# Mutating a minibinder against a Rhodanobacteraceae antitoxin protein

The target was an antitoxin Xre/MbcA/ParS-like toxin-binding domain-containing protein from Rhodanobacteraceae.

Target sequence, possibly a single domain: MRQAVRSSKASDSLRNVSEELRGLDRVRDAAVQRAFSVLEEQHAAIAHLVIQSIGDRQRAARWMCMHQRAFGGRSAYDLLAEGDVDTVCDRLTANMPVPTIASQRDAAY

Starting binder sequence: PSLEDYRKLVEAFINYVEIFLKAAGKTALEYIERGDKEKLESHLKRFKHVLRRFGKRFIKNYEELAAQ

Computed backbone of the complex, before any changes:
């Protein structure tokens, strides 16, 4: 038995749990990315807006699948399927930077 | 509100909209180049829709700033 592993039996158990959960995340992330490819193919303008608002494609794809309280527990995909583009777009455009008065970090530059 | 506050408002809008215009505009041009009229028309409807939401958001941000 290697010395580092010998002194960390509880740590090895948590490593196995962590690795299993990460494996499941990777499988889900692949499916989430494939779903986003469908969005890009069928609704490119919305896909562009999500990427821009969230910051990168991988996170944008995850965001589209999140069940959100702002959407009544539904995902952005659920709203789009119901024809509610406005609520999704309004949520995304709310990420546009808004100037604030006093104590704003960006104002210092 | 200061001139700097208004500058940040305008710059944020320009930067945000410019990124979208470049990306979504490129997609529209690609549909044009491959002759895909159906996808182009569908894309432009959403393009127009998103631009309208940008305008609404700018108006809201402006009104909030001006009310200070």
């Amino acid at each position: 038995m290697r010395q580092a592993v010998r002194s960390s039996k509880a740590s090895d158990s948590l490593r196995n749990v962590s690795e299993e959960l990460r494996g499941l995340d990777r499988v889900r992330d692949a499916a989430v990315q494939r779903a986003f490819s469908v969005l890009e193919e069928q609704h490119a303008a919305i896909a562009h807006l999500v990427i821009q608002s969230i910051g990168d494609r991988q996170r944008a794809a995850r965001w589209m699948c999140m069940h959100q309280r702002a959407f009544g527990g539904r995902s952005a995909y659920d709203l789009l399927a119901e024809g509610d583009v406005d609520t999704v777009c309004d949520r995304l455009t709310a990420n546009m930077p808004v100037p604030t008065i006093a104590s704003q970090r960006d104002a210092a530059y | 509100p200061s001139l700097e506050d208004y500058r940040k408002l305008v710059e944020a809008f320009i930067n945000y909209v410019e990124i979208f215009l470049k990306a979504a505009g490129k997609t529209a041009l690609e549909y044009i180049e491959r002759g895909d009229k159906e996808k182009l028309e569908s894309h432009l409807k959403r393009f127009k829709h998103v631009l309208r939401r940008f305008g609404k958001r700018f108006i809201k941000n402006y009104e909030e700033l001006a009310a200070q």

All structures and binding outcomes here were predicted by computer rather than measured.

## 1. Asn61His

Predicted affinity for the target fell sharply after Asn61His. In the starting binder, which served as the first template, Asn61 on helix 2 rested against target Val98. The mutant could not be placed reliably on the target, so no contacts explained the loss.

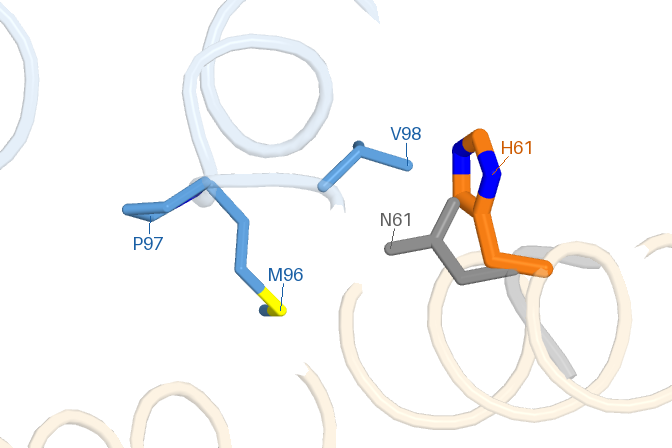
Asn61His overlaid on the template's pose near target Met96, Pro97 and Val98, with the old side chain gray, the new one orange and target residues blue. Here and below, any dashes link polar atoms that lie close in one sampled model; the discussion ignores those that don't recur across predictions.

## 2. Phe20Gln

Incorporating Phe20Gln was predicted to reduce affinity greatly. Phe20, on binder helix 1, lay against target Ala45, His48 and Leu49, while its backbone hydrogen-bonded to Gln52. No dependable complex emerged with glutamine, whose polar amide was probably a poor substitute on this largely nonpolar patch.

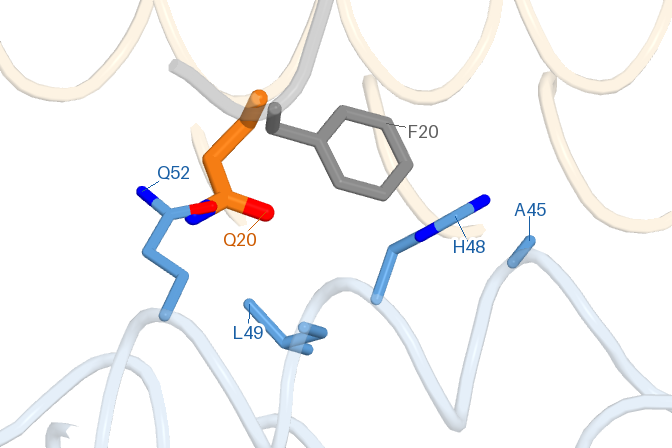
Phe20Gln overlaid on the template's pose beside target Ala45, His48, Leu49 and Gln52.

## 3. Phe20Asn

In the Phe20Asn mutant, the modelled interaction was much weakened. Its placement was again uncertain. Shorter than glutamine and also polar, asparagine presumably could not cover the target surface that the ring had buried.

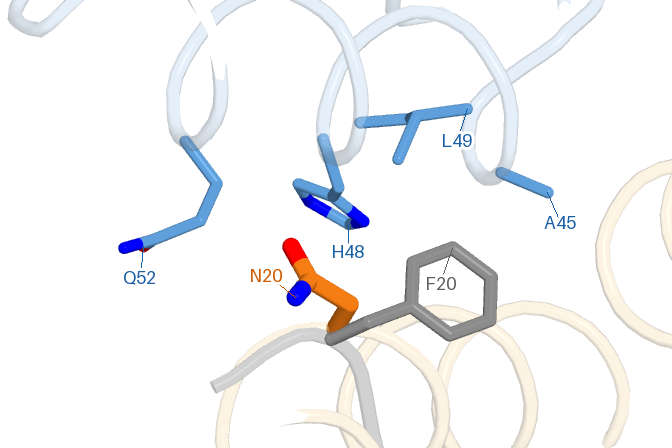
Phe20Asn with target Ala45, His48, Leu49 and Gln52.

## 4. Arg46Asp

Computed affinity rose greatly after Arg46Asp. On binder helix 2, arginine had only grazed target His43, Ala45 and Val85. Aspartate hydrogen-bonded to target His43 and nestled against target Ile46, while binder Leu65 reached target Ile101. A short hydrogen-bond acceptor apparently suited the histidine better than a long cation did. This mutant became the template.

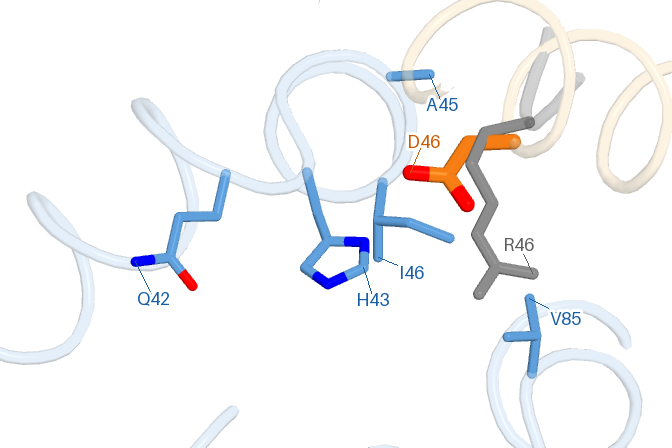
Arg46Asp with target His43, Ala45, Ile46 and Val85.

## 5. Phe20Glu + His43Phe

Incorporating Phe20Glu + His43Phe was predicted to cut affinity severely. Binder Phe20 had covered target Ala45 and Leu49, and binder His43, on helix 2, had met target Ala44 and Ala45. The mutant had no reliable binding geometry. Burying a charge at position 20 was plausibly costly, but neither mutation was tested alone.

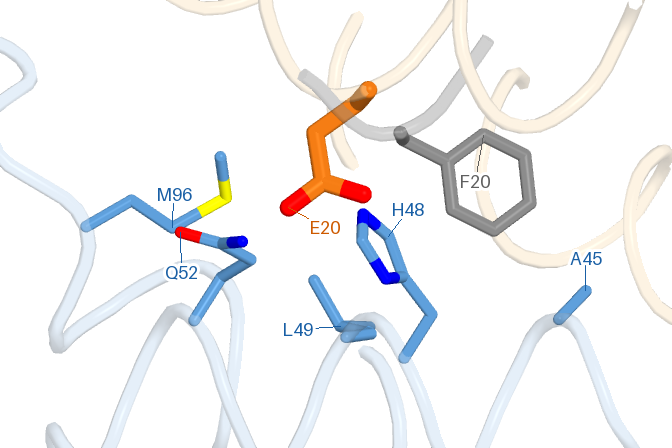
Phe20Glu with target Ala45, His48, Leu49 and Gln52.

## 6. Arg53Ala

In the Arg53Ala mutant, the predicted interaction was strengthened. Arginine, on binder helix 2, had formed salt bridges with target Asp86 and Asp90, whereas alanine sat against target Cys89 and Thr93. Binder Phe20, Lys39 and Arg52 gained contacts with target His48, Glu41 and Asp86, respectively. A small side chain may have allowed a closer fit that outweighed the lost bridges. The template now carried Arg46Asp + Arg53Ala.

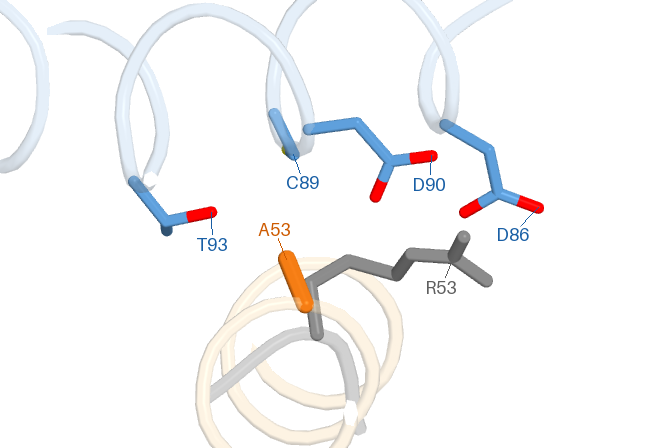
Arg53Ala with target Asp86, Cys89, Asp90 and Thr93.

## 7. Asp46His

Modelled affinity dropped after Asp46His. The new histidine touched target His43, Ile46 and Val85 but lacked aspartate's hydrogen bond to target His43. That bond seemed to matter more than added packing, and the template kept Asp46.

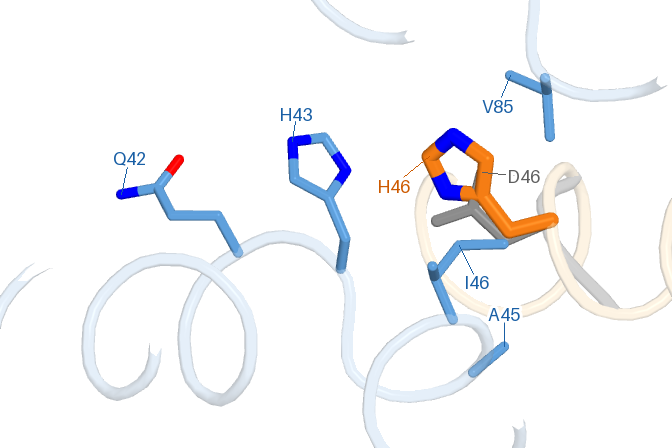
Asp46His with target His43, Ile46 and Val85.

## 8. Asn61Val

Incorporating Asn61Val was predicted to leave affinity about the same. In this template, Asn61 only skimmed target Met96 and Val98. Valine made nonpolar contact with Val98, and binder Arg57 gained a hydrogen bond to the target Met96 backbone. These contacts brought no evident benefit, and the mutation was set aside.

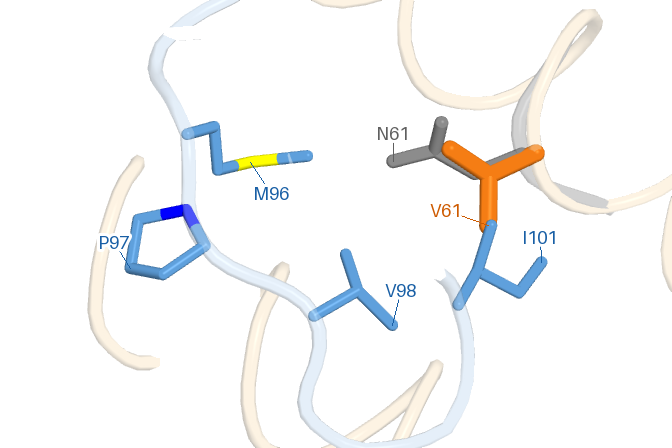
Asn61Val with target Met96, Pro97, Val98 and Ile101.

## 9. Phe20Asp + Arg57Met

In the Phe20Asp + Arg57Met mutant, the computed interaction was greatly weakened. Aspartate hydrogen-bonded to target His48 but gave up the ring's contacts with Ala45 and Leu49. On binder helix 2, Arg57 had lain along target Thr93, Ala94 and Met96, while methionine met Thr93 and Val98. Binder Tyr16 also lost its hold on target Gln52. The earlier single mutants pointed to position 20 as a cause, although the two effects were not separated.

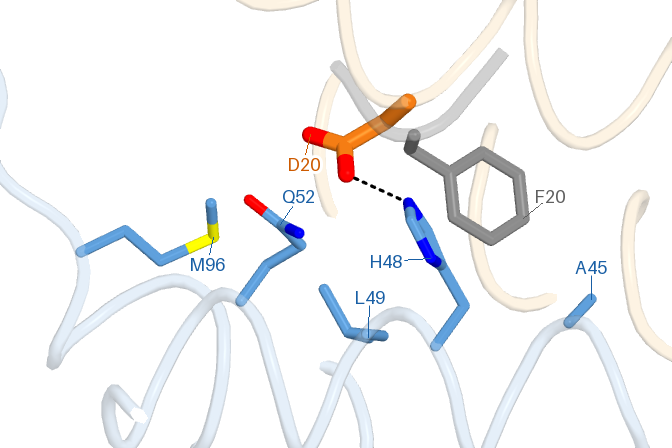
Phe20Asp with target Ala45, His48, Leu49 and Gln52.

## 10. Asp5Met + Arg57Leu

Expected affinity was essentially unchanged after Asp5Met + Arg57Leu. Position 5, on binder helix 1, hardly reached the target with either side chain. Leu57 kept contact with target Thr93 but not Ala94 or Met96, suggesting that arginine was replaceable in this setting. Neither mutation was retained.

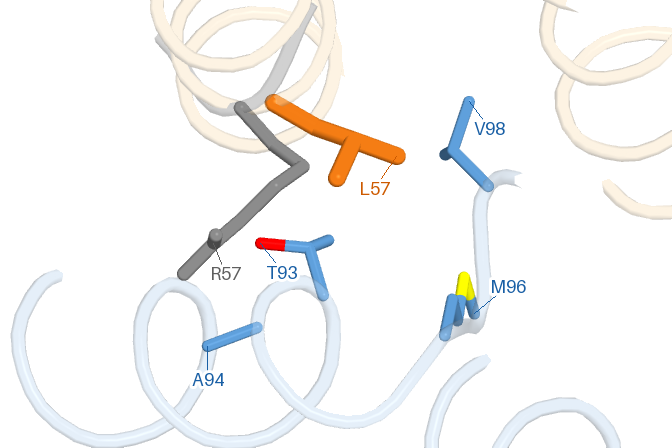
Arg57Leu with target Thr93, Ala94, Met96 and Val98.

## 11. Asp5Met + Lys39His

Incorporating Asp5Met + Lys39His made little difference to predicted affinity. This time binder Met5 reached target Thr100 and Gln104. On binder helix 2, His39 still touched target Glu41 but lacked lysine's salt bridge. The effects may have been small or may have cancelled, and the template stood.

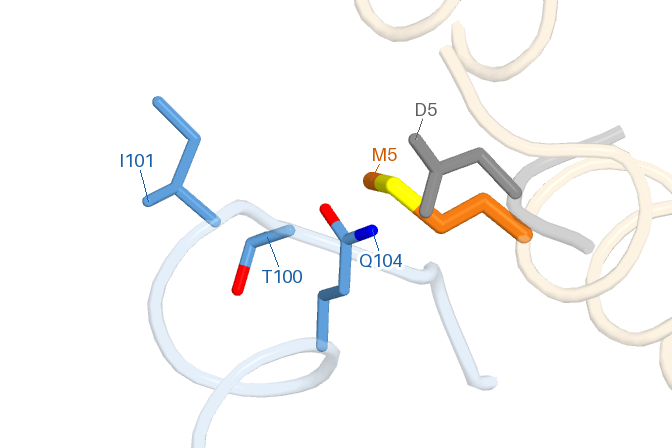
Asp5Met with target Thr100, Ile101 and Gln104.

## 12. Lys39Met + Asn61Asp

In the Lys39Met + Asn61Asp mutant, the modelled interaction was strengthened. Uncharged Met39 leaned on target Gln42 in place of lysine's salt bridge to Glu41, while binder Asp61 merely brushed target Val98. Binder Tyr16 and Arg57 gained hydrogen bonds to the target backbone at Pro97 and Thr93, respectively, though some packing was lost, including that of binder Phe20 with target Leu49. The new bonds may have helped, but neither mutation could be credited alone. Both entered the template.

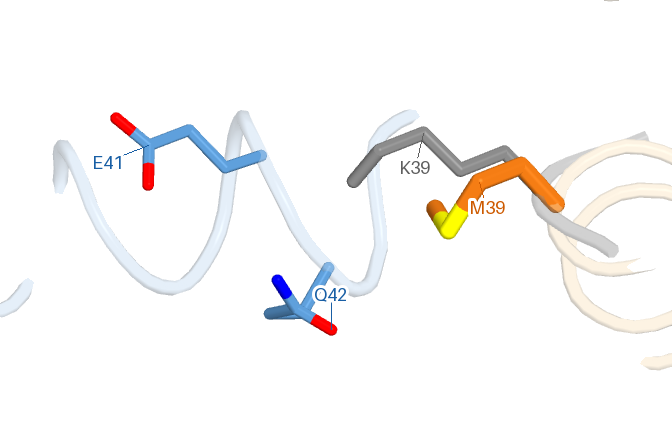
Lys39Met with target Glu41 and Gln42.

## 13. Phe20Val

Predicted affinity fell steeply after Phe20Val. Valine lost the ring's contacts with target Ala45 and His48 and scarcely reached Gln52. Binder Tyr16 also lost its backbone hydrogen bond to target Gln52 and its packing against Pro97. Nonpolar character without the ring's size was apparently insufficient.

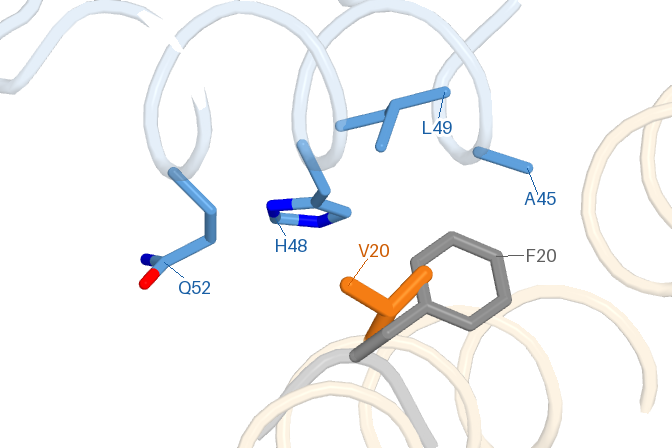
Phe20Val with target Ala45, His48, Leu49 and Gln52.

## 14. Phe20Arg

Incorporating Phe20Arg was predicted to reduce affinity drastically. Arginine hydrogen-bonded to target Gln52 but did not cover Ala45 or His48, and binder Tyr16 suffered the same losses as with valine. A long, charged chain seemed unable to replace a flat aromatic surface.

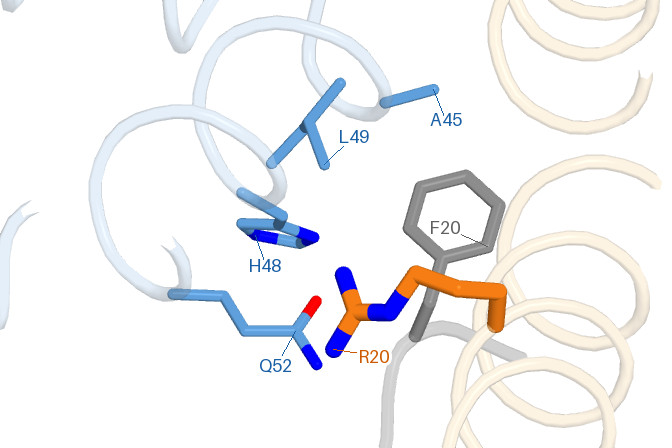
Phe20Arg with target Ala45, His48, Leu49 and Gln52.

## 15. Ala53Leu

In the Ala53Leu mutant, the computed interaction was far weaker. Leucine kept alanine's contact with target Cys89 and also pressed against charged Asp90. Binder Asp46 lost its packing with target His43, as did binder Ala12 with target Val98. Extra bulk probably disturbed the fit, consistent with alanine's earlier advantage over arginine.

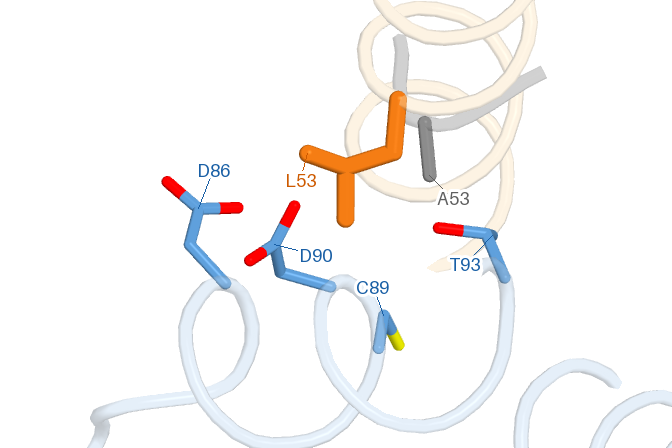
Ala53Leu with target Asp86, Cys89, Asp90 and Thr93.

## 16. Lys8Ala

Modelled affinity held roughly steady after Lys8Ala. Lysine, on binder helix 1, had rested on target Pro99, while alanine made no lasting contact. That interaction appeared dispensable, but the template kept lysine.

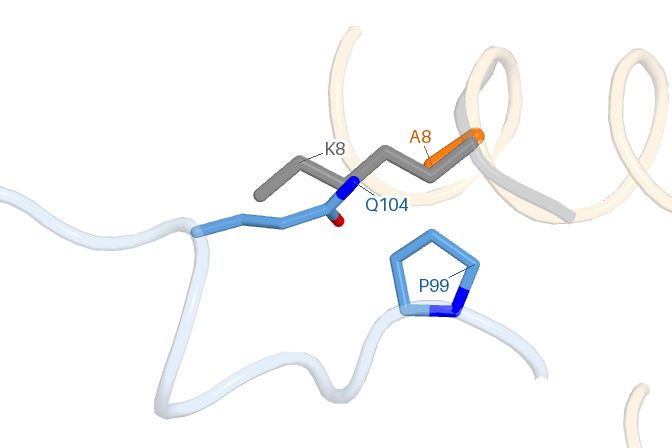
Lys8Ala with target Pro99 and Gln104.

## 17. Ile19Leu

Incorporating Ile19Leu was not predicted to alter affinity appreciably. Isoleucine, on binder helix 1, had sat against target Gln52, which leucine only grazed. The exact branching of this nonpolar side chain seemed unimportant, and the mutation was not kept.

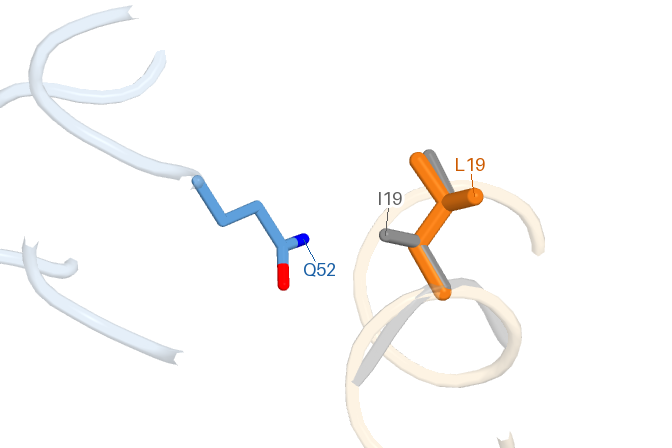
Ile19Leu with target Gln52.

## 18. His43Ala

In the His43Ala mutant, the predicted interaction was preserved. Binder His43 had touched target Ala44 and Ala45, whereas alanine found no consistent partner. Binder Thr27 gained contact with target Ala44, perhaps compensating, but lost its hydrogen bond to target His48. The template was unchanged.

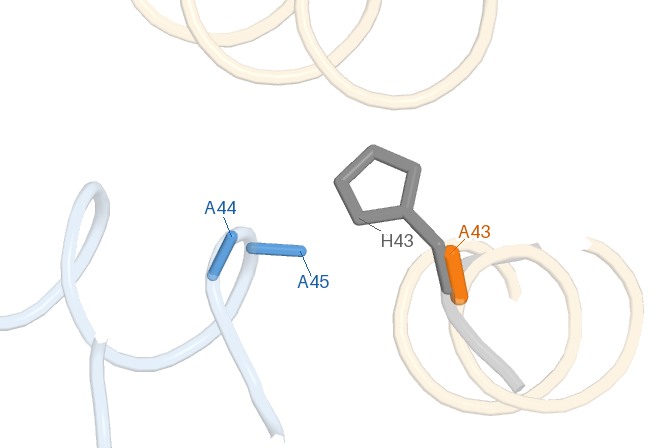
Binder His43Ala with target Ala44 and Ala45.

## The best design and what the predictions favored

The best design carried Arg46Asp + Arg53Ala + Lys39Met + Asn61Asp. Its interface was modelled confidently, and its predicted binding was far better than that of the starting binder.

Final binder sequence: PSLEDYRKLVEAFINYVEIFLKAAGKTALEYIERGDKEMLESHLKDFKHVLRAFGKRFIKDYEELAAQ

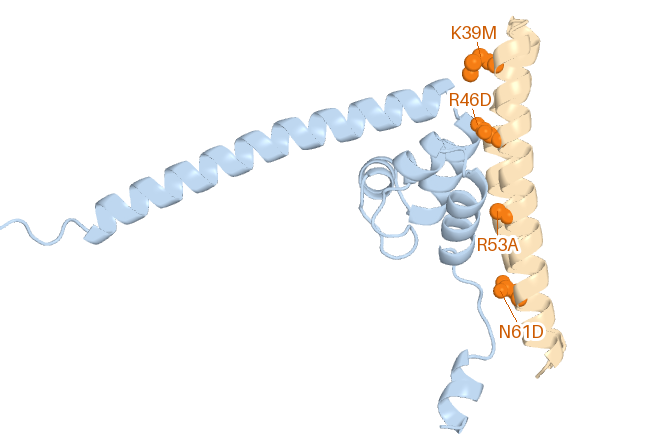
The final complex, with the target pale blue, the binder pale orange and the mutated side chains as orange spheres.

The predictions favored three binder features most clearly: an aromatic ring at position 20 against target Ala45 and His48, a short hydrogen-bond acceptor at 46 facing target His43, and a small side chain at 53 beside target Cys89. Binder Met39 and Asp61 were favored as a pair.

Around these, binder Val50 and Phe54 covered target Leu49, and binder Tyr16 and Arg57 hydrogen-bonded to the target backbone. Binder Arg52 and Lys56 supplied positive charge to the target's acidic Asp86 and Asp90 patch. Of these supporting residues, only Arg57 was varied.

Binder positions 5, 8, 19 and 43 each tolerated a substitution, as did 57 with leucine. The predictions argued against smaller, polar or charged replacements for Phe20, bulk at 53, arginine or histidine at 46, and histidine at 61.